Student: The target is a DUF4440 domain-containing protein from Strongyloidea: MHVLHPYTNAKNILKPLVDQYIKAIEDQQWDKTVAFFDDDGVLVQAGKKGVYGKEAIKQELQEFDKMAGKRKTKILSDTYQMTQDYVIITTDYESTTEKMGVLKGKATQIWKKSNNKYLIYHEMFSIA

The starting design is a 90-residue minibinder: SEADDENFVYTPANLELIQTLRNLFEEGREFFIEAGERVGKDDPELVRAMRAHFRRLRDVVEDILRLGNISRETARELLRELEEAEEAAE

Computed backbone of the complex, before any changes:
């Protein structure tokens, strides 16, 4: 077995978690969705507003969901930049929504491994 | 701008990472300033979140320096920029 490239190893570990996070959003399971965030996590819509802490993040996710309705999200591209304890993930995505049509977005996420779990410490996203 | 960065060979991925970090510094600065205006700069939850955010970014810069993904000179520039963003947000 040859040594895997660090970039590829990071994706193998984190992509299933990103997919689960996206699935929780698509299924409108907000307790599951917010559980991906650290207690001091931050969620920012670039140029619009941001919130911090799990309770505020849950409310923001629910408010956006109310505006957009149920959605299905496709990742168009993703990159993974791993450090010792952190993974920075950048995605381009497309969400087909009930109420807002097709939205194209970009997200940058910082994940950290803590107690054998990866949690989102920060997510910035923007919608074209 | 000094010769040290001229001797360091950056991959496209590492250049993109540097730009991503700078965007996160500025986003954090803007976010925490706006949040402080809404809830008060001394709100304990806000202060904790701000400190954690800038600590996490510092850890990332130090880790990528340790991994050899950026030069020592670039790391100093990023850490200085991060300190300036944190001070402005305080």
């Amino acid at each position: 077995m040859h040594v895997l490239h660090p970039y590829t190893n990071a994706k193998n570990i984190l992509k299933p978690l990103v997919d689960q996070y996206i699935k929780a959003i698509e299924d409108q399971q907000w307790d599951k969705t917010v559980a991906f965030f650290d207690d001091d996590g931050v969620l920012v819509q670039a140029g619009k507003k941001g919130v911090y802490g799990k309770e505020a993040i849950k409310q923001e996710l629910q408010e956006f969901d109310k505006m957009a309705g149920k959605r299905k999200t496709k990742i168009l591209s993703d990159t993974y930049q791993m450090t010792q304890d952190y993974v920075i993930i950048t995605t381009d995505y497309e969400s087909t929504t009930e109420k807002m049509g097709v939205l194209k977005g970009k997200a940058t996420q910082i994940w950290k491994k803590s107690n054998n779990k990866y949690l989102i410490y920060h997510e910035m996203f923007s919608i074209a | 701008s000094e010769a040290d960065d001229e001797n360091f060979v950056y991959t496209p991925a590492n250049l993109e990472l540097i730009q991503t970090l700078r965007n996160l510094f500025e986003e954090g600065r803007e976010f925490f300033i706006e949040a402080g205006e809404r809830v008060g700069k001394d709100d304990p939850e806000l202060v904790r979140a701000m400190r954690a955010h800038f600590r996490r970014l510092r850890d990332v810069v130090e880790d990528i320096l340790r991994l050899g993904n950026i030069s020592r000179e670039t790391a100093r520039e990023l850490l200085r920029e991060l300190e300036e963003a944190e001070e402005a947000a305080e």

How does it sit on the target?

Tutor: All structures and binding changes here are computed, and none is confirmed by measurement. The binder lays two helices across the target's strands. From helix 2, L17 meets target Q81, L24 meets T108, E27 meets M124, and F31 covers V44 and G50. From helix 3, H53 hydrogen-bonds to target H122, R56 engages target D38 and Y121, and V60 rests on target Y86. Binder D63, I64 and L67 gather around target T83.

Student: Can R48P with V60E be regarded as beneficial for engaging the target?

Tutor: No, the pair is predicted to be detrimental, and no reliable pose emerges. Binder R48 has no lasting contact, but proline can disrupt its helix, while V60E puts a charge where valine meets target Y86. Either could be responsible.

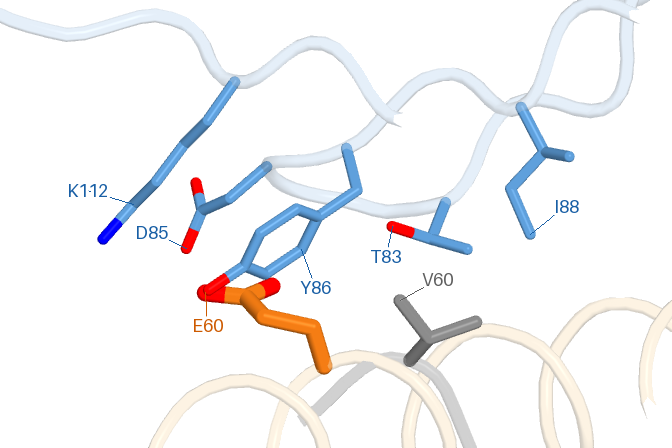
V60E overlaid on the earlier pose near target T83, Y86 and I88, with the old side chain gray, the new one orange and target residues blue. These views use one predicted model apiece and draw its polar contacts as dashes; the text goes by what most predictions agree on, which may be fewer bonds.

Student: What do L24R and E27H do to binding?

Tutor: They weaken predicted binding. The original residues lie against target T108 and M124, and the variant cannot be placed with confidence. A long, charged arginine may suit leucine's spot poorly, though neither swap is isolated.

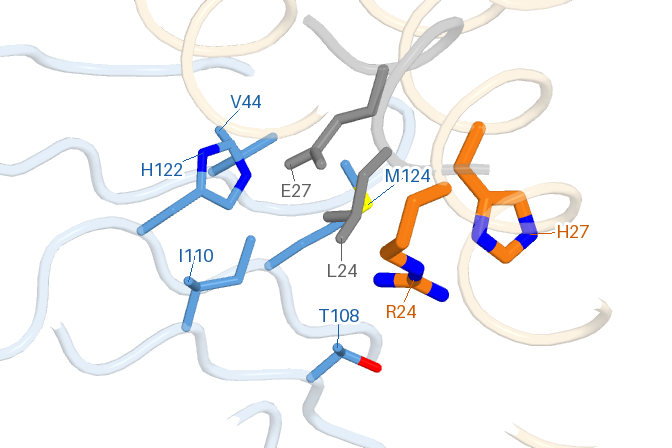
L24R and E27H near target T108, I110 and M124.

Student: Gain, loss or no change from E27S with I64L?

Tutor: No change is predicted. The pose shifts, yet serine still meets target M124 and leucine still meets target T83, suggesting some tolerance at both positions. The starting design remains the incumbent, the best so far, on which each new design builds.

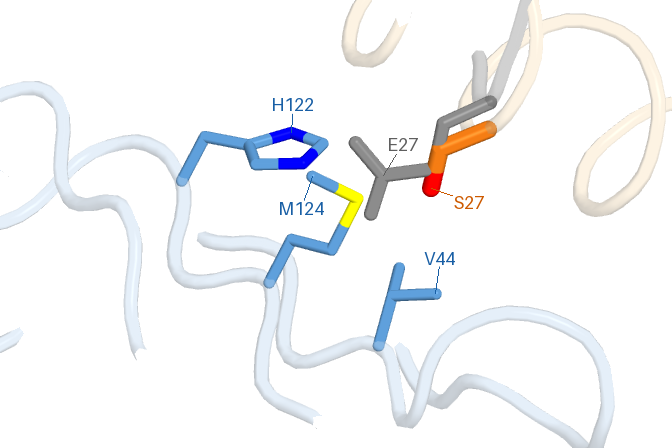
E27S beside target V44, H122 and M124.

Student: Is the effect of L46V and R56Y on affinity positive, negative or null?

Tutor: Negative, by prediction, with the pose left uncertain. Binder L46 makes no regular contact, whereas R56 forms a salt bridge with target D38 and bonds to the backbone of Y121. A rigid tyrosine ring may fit that polar site badly.

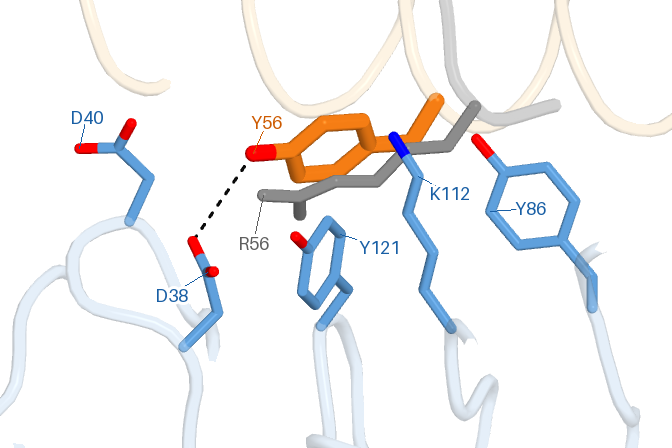
R56Y among target D38, D40 and Y121.

Student: Is L67G beneficial for engaging the target?

Tutor: Yes, the predicted benefit is large, and this design becomes the incumbent. Glycine gives up leucine's contact with target T83, and binder R56 loses its salt bridge and its bond to the Y121 backbone. In exchange, binder D59 reaches target Y121, and D63 bonds to the backbone of target D85. Removing bulk may let the helix settle differently.

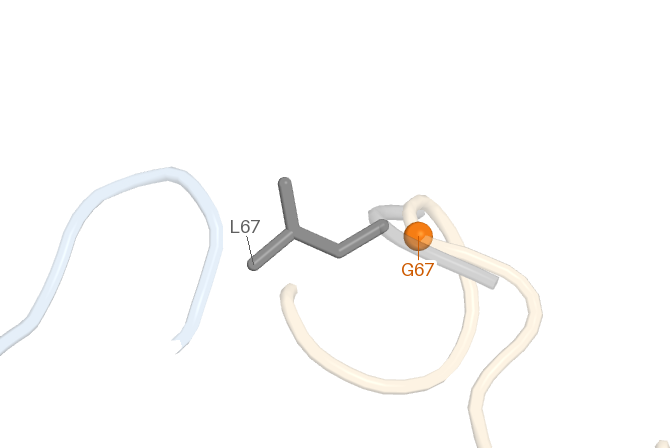
L67G, with the old binder overlaid on the new pose.

Student: What happens to binding with A49F and A52G?

Tutor: It is predicted to weaken sharply. Binder A49 sits against target G50 and V51, while phenylalanine meets V42 and Y52 instead. Glycine loses alanine's contact with target Y52, and binder D59 leaves target Y121. This closely fitting stretch seems to suit alanines, which also stabilize helices.

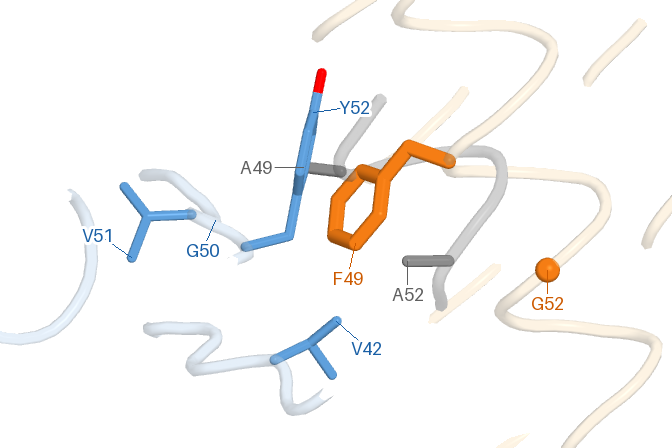
A49F and A52G facing target V42, G50, V51 and Y52.

Student: Do A35E and R56N bring a gain, a loss or no change?

Tutor: A predicted gain, so both are carried forward. Binder position 35, previously out of contact, now grazes target K48. Asparagine keeps arginine's hydrogen bonds to target D40 and Y121 and adds one to the Y121 backbone, while binder L57 reaches target H122. A compact polar group may fit better here, though the credit belongs to the pair.

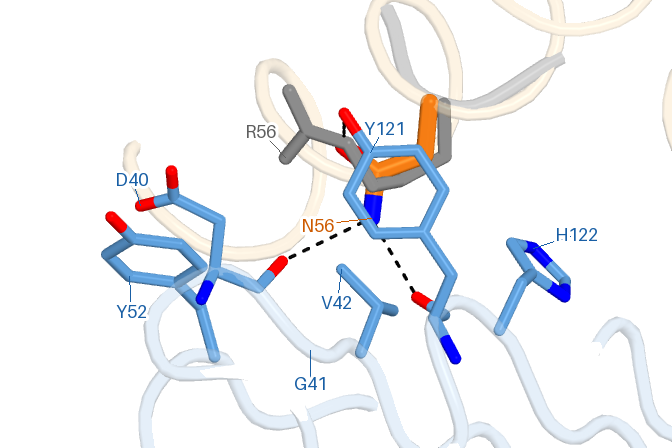
R56N near target D40, V42, Y121 and H122.

Student: Are L57N and V60W positive, negative or null for affinity?

Tutor: Strongly negative in the prediction, with no dependable pose. Binder L57 lies on target H122, and V60 on target Y86 and I110. Asparagine removes nonpolar surface and tryptophan may be too large, so both are suspects.

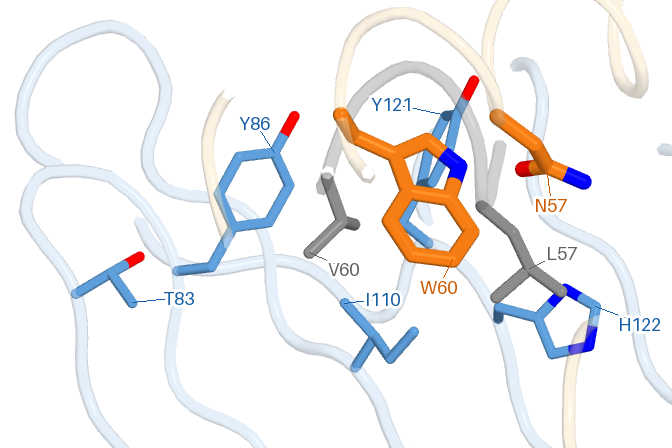
L57N and V60W near target Y86, I110 and H122.

Student: Can V60L be regarded as beneficial?

Tutor: No, it is predicted to be inconsequential. Leucine retains target Y86 and I110 and adds I88, but contacts shift along helix 2, where binder L24 loses target M124. An added contact need not improve the whole, and valine stays.

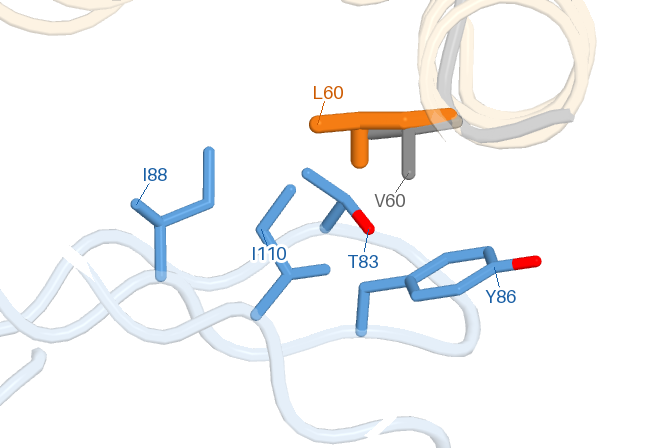
V60L beside target Y86, I88 and I110.

Student: What do V60I and D63E do to binding?

Tutor: They weaken it in the model. Isoleucine keeps valine's partners, but glutamate loses aspartate's hydrogen bonds to target T83 and the Q84 backbone, and binder L17 leaves T83. Together the swaps may unsettle the fit at this loop.

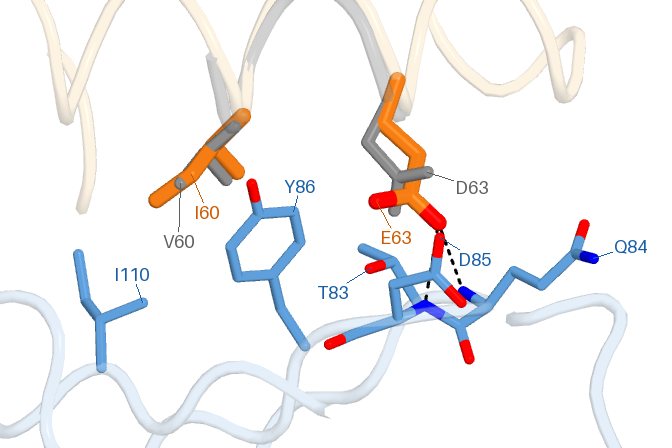
V60I and D63E near target T83, Q84, D85 and Y86.

Student: Gain, loss or no change from A13D?

Tutor: A computed loss. Alanine has no steady partner, and aspartate only brushes target Q81. Binder R66 gains a salt bridge to target D85, but packing against target T83, G50 and H122 thins elsewhere. The local contacts do not explain why.

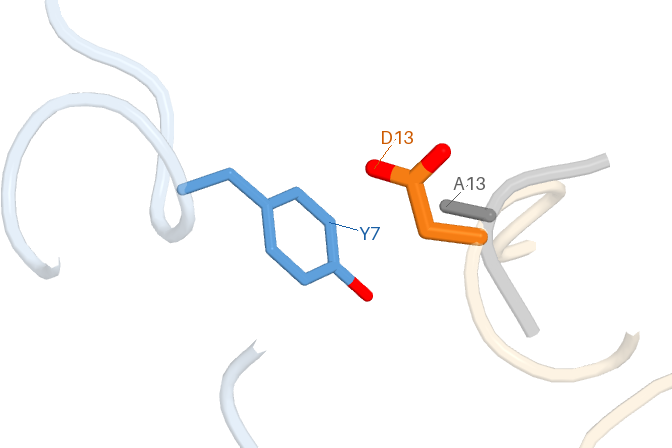
A13D with target Y7.

Student: Is the effect of F31E with D63E positive, negative or null?

Tutor: Negative, and by a wide predicted margin. Binder position 31 still lies along target G47, K48 and K49, and position 63 keeps its hydrogen bonds, so neither site offers a clear cause. Elsewhere, binder E16 and T20 lose bonds to target Q81 and L17 loses target T83, which may matter more.

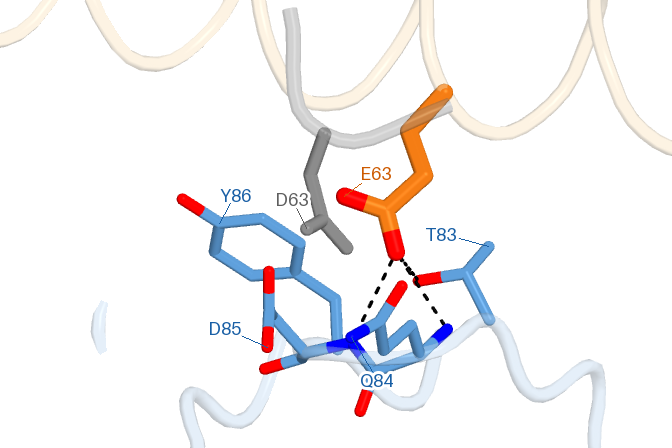
D63E beside target T83, Q84, D85 and Y86.

Student: Do L17T and L21M benefit engagement of the target?

Tutor: No, they are expected to be detrimental. Methionine makes fuller contact with target I110, but threonine only skims target Q81 and T83, where leucine sits snugly. Binder H53 also loses packing against target H122. Position 17 may need leucine's nonpolar reach.

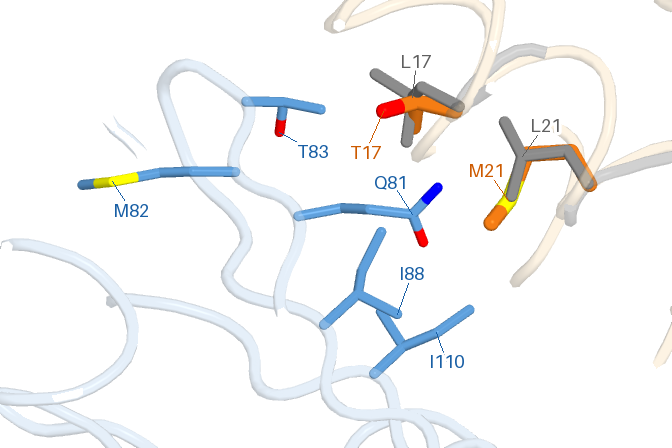
L17T and L21M near target Q81, T83, I88 and I110.

Student: How does binding respond to A52G and L57F?

Tutor: It is predicted to weaken. Phenylalanine keeps leucine's contact with target H122, while glycine hardly reaches alanine's partner, target Y52. New contacts from binder R55 to target D40 do not make up the difference. Both designs containing A52G fare worse, which suggests, without proving, that the methyl group matters.

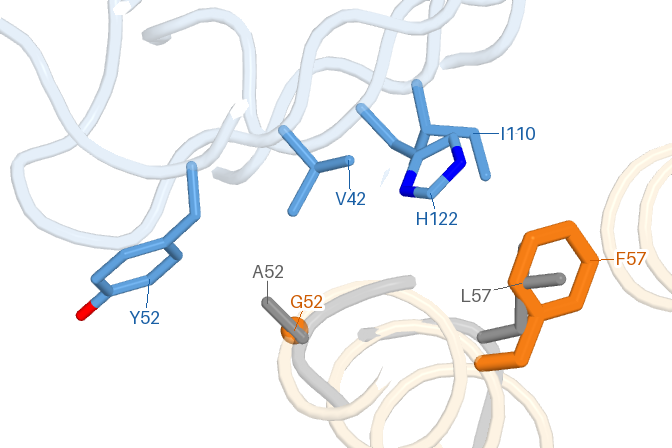
A52G and L57F facing target V42, Y52, I110 and H122.

Student: Gain, loss or no change from F31H with I64A?

Tutor: A modelled gain, making this the incumbent. Histidine keeps phenylalanine's contacts with target G47 through K49, adds V44 and A46, and hydrogen-bonds to the G47 backbone. Alanine nearly lets go of target T83, while binder F32 and E35 gain target V44 and K49, respectively. A ring able to bond to backbone may help, as may less bulk near T83.

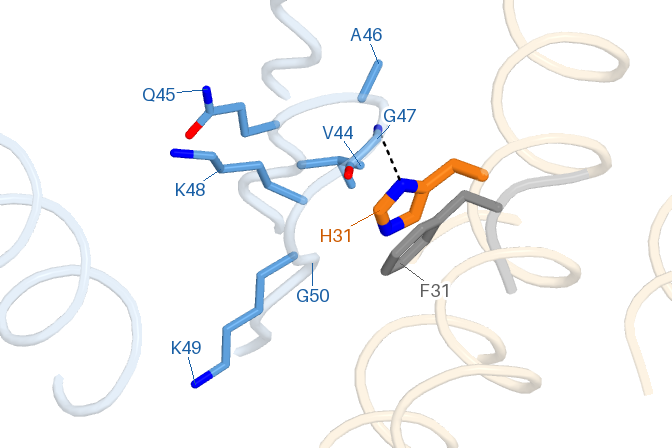
F31H along target V44 through G50.

Student: Are H31E and R38E positive, negative or null for affinity?

Tutor: Null, as computed, so neither is kept. Binder position 38 loses its backbone bonds to target G47 and K48, but E31 bonds to the backbone of G47, K48 and K49, where histidine bonds only to G47. The changes may offset each other.

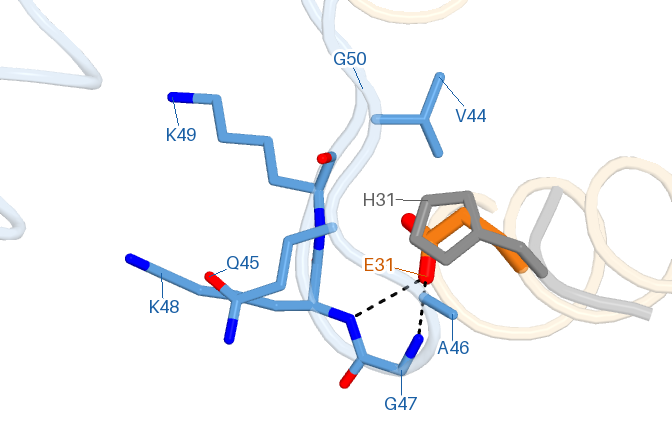
H31E near target V44, G47, K48 and K49.

Student: Can D63A be counted as beneficial?

Tutor: No, its predicted effect is negligible, and the incumbent stands. Alanine keeps target Y86 but gives up the hydrogen bonds to T83, Q84 and D85. It also removes a negative charge beside target D85, so relief from repulsion may balance the lost bonds.

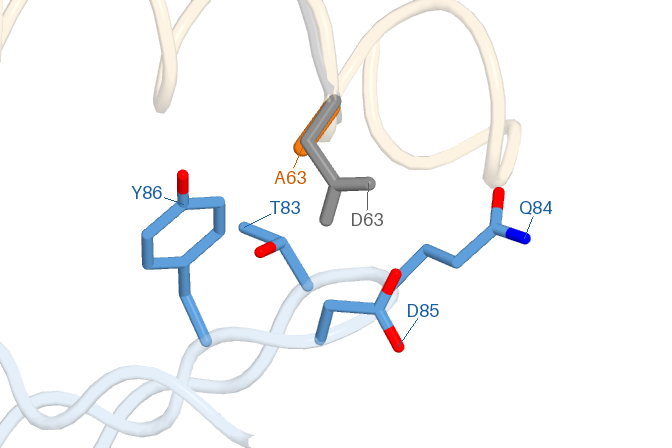
D63A beside target T83, Q84, D85 and Y86.

Student: What do E16A and H53Y do to binding?

Tutor: Nothing notable; predicted binding holds steady, and neither is kept. Tyrosine trades histidine's hydrogen bond to target H122 for broader packing across V42, V44, H122 and M124. Alanine retains little of glutamate's contact with target Q81. Gains and losses may cancel.

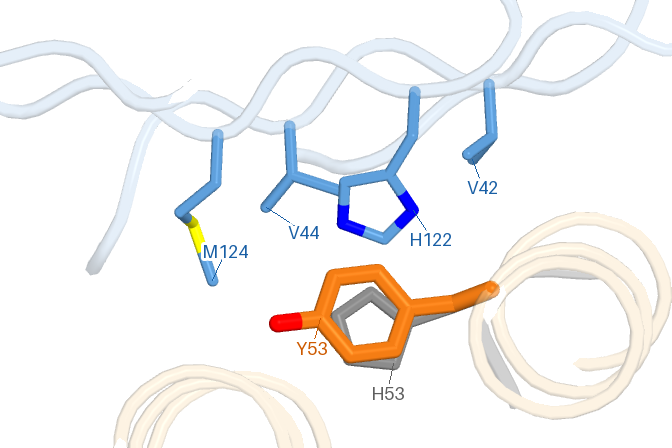
H53Y among target V42, V44, H122 and M124.

Student: Gain, loss or no change from D63E alone?

Tutor: No change in predicted affinity. Glutamate preserves the bonds to target T83, Q84 and D85, along with the nearby like charge, although binder L17 loses T83. This casts suspicion on V60I and F31E in the earlier pairs, but those designs build on a different incumbent.

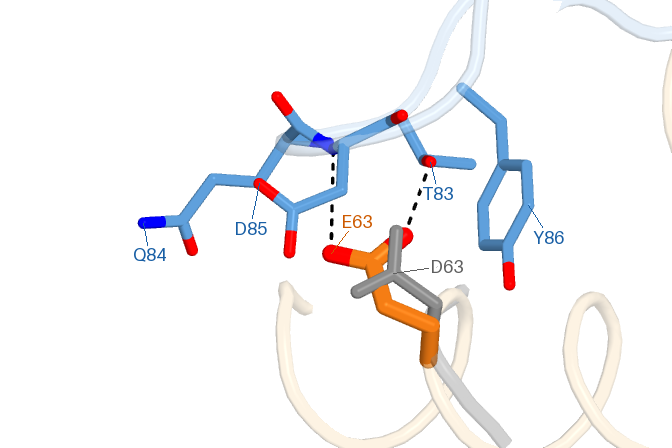
D63E next to target T83 through Y86.

Student: Which design is best overall, and what does this target want?

Tutor: The best carries L67G, A35E, R56N, F31H and I64A. It is predicted to bind far better than the start, with a confidently modelled interface: SEADDENFVYTPANLELIQTLRNLFEEGREHFIEEGERVGKDDPELVRAMRAHFRNLRDVVEDALRGGNISRETARELLRELEEAEEAAE

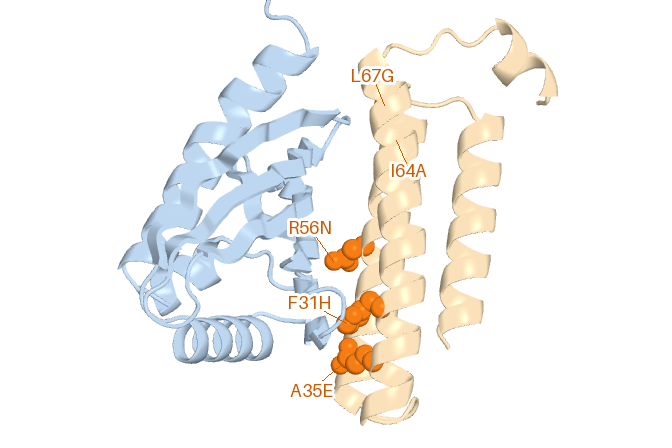
The final complex, with the target pale blue, the binder pale orange and side chains that differ from the start as orange spheres.

Tutor: The predictions favor moderately sized nonpolar side chains over the target's strands: binder L17 by target Q81, L24 on T108 and M124, L57 on H122, and valine or leucine at 60 on Y86 and I110. They favor alanines at binder 49 and 52, close against target G50 through Y52. Glycine at 67 is the clearest single improvement.

Where target backbone is available, they favor hydrogen-bonding groups: binder N56 at target D40 and Y121, and binder H31 at target G47, though each arrives with a second swap. Binder 63 accepts aspartate, glutamate or alanine, so its hydrogen bonds appear dispensable.

They disfavor aspartate at binder 13. From paired swaps, and so less certainly, they also argue against proline within helix 3, charge or great bulk at 60, arginine at 24, threonine at 17, glycine at 52, and aromatic rings at 49, 56 or 57.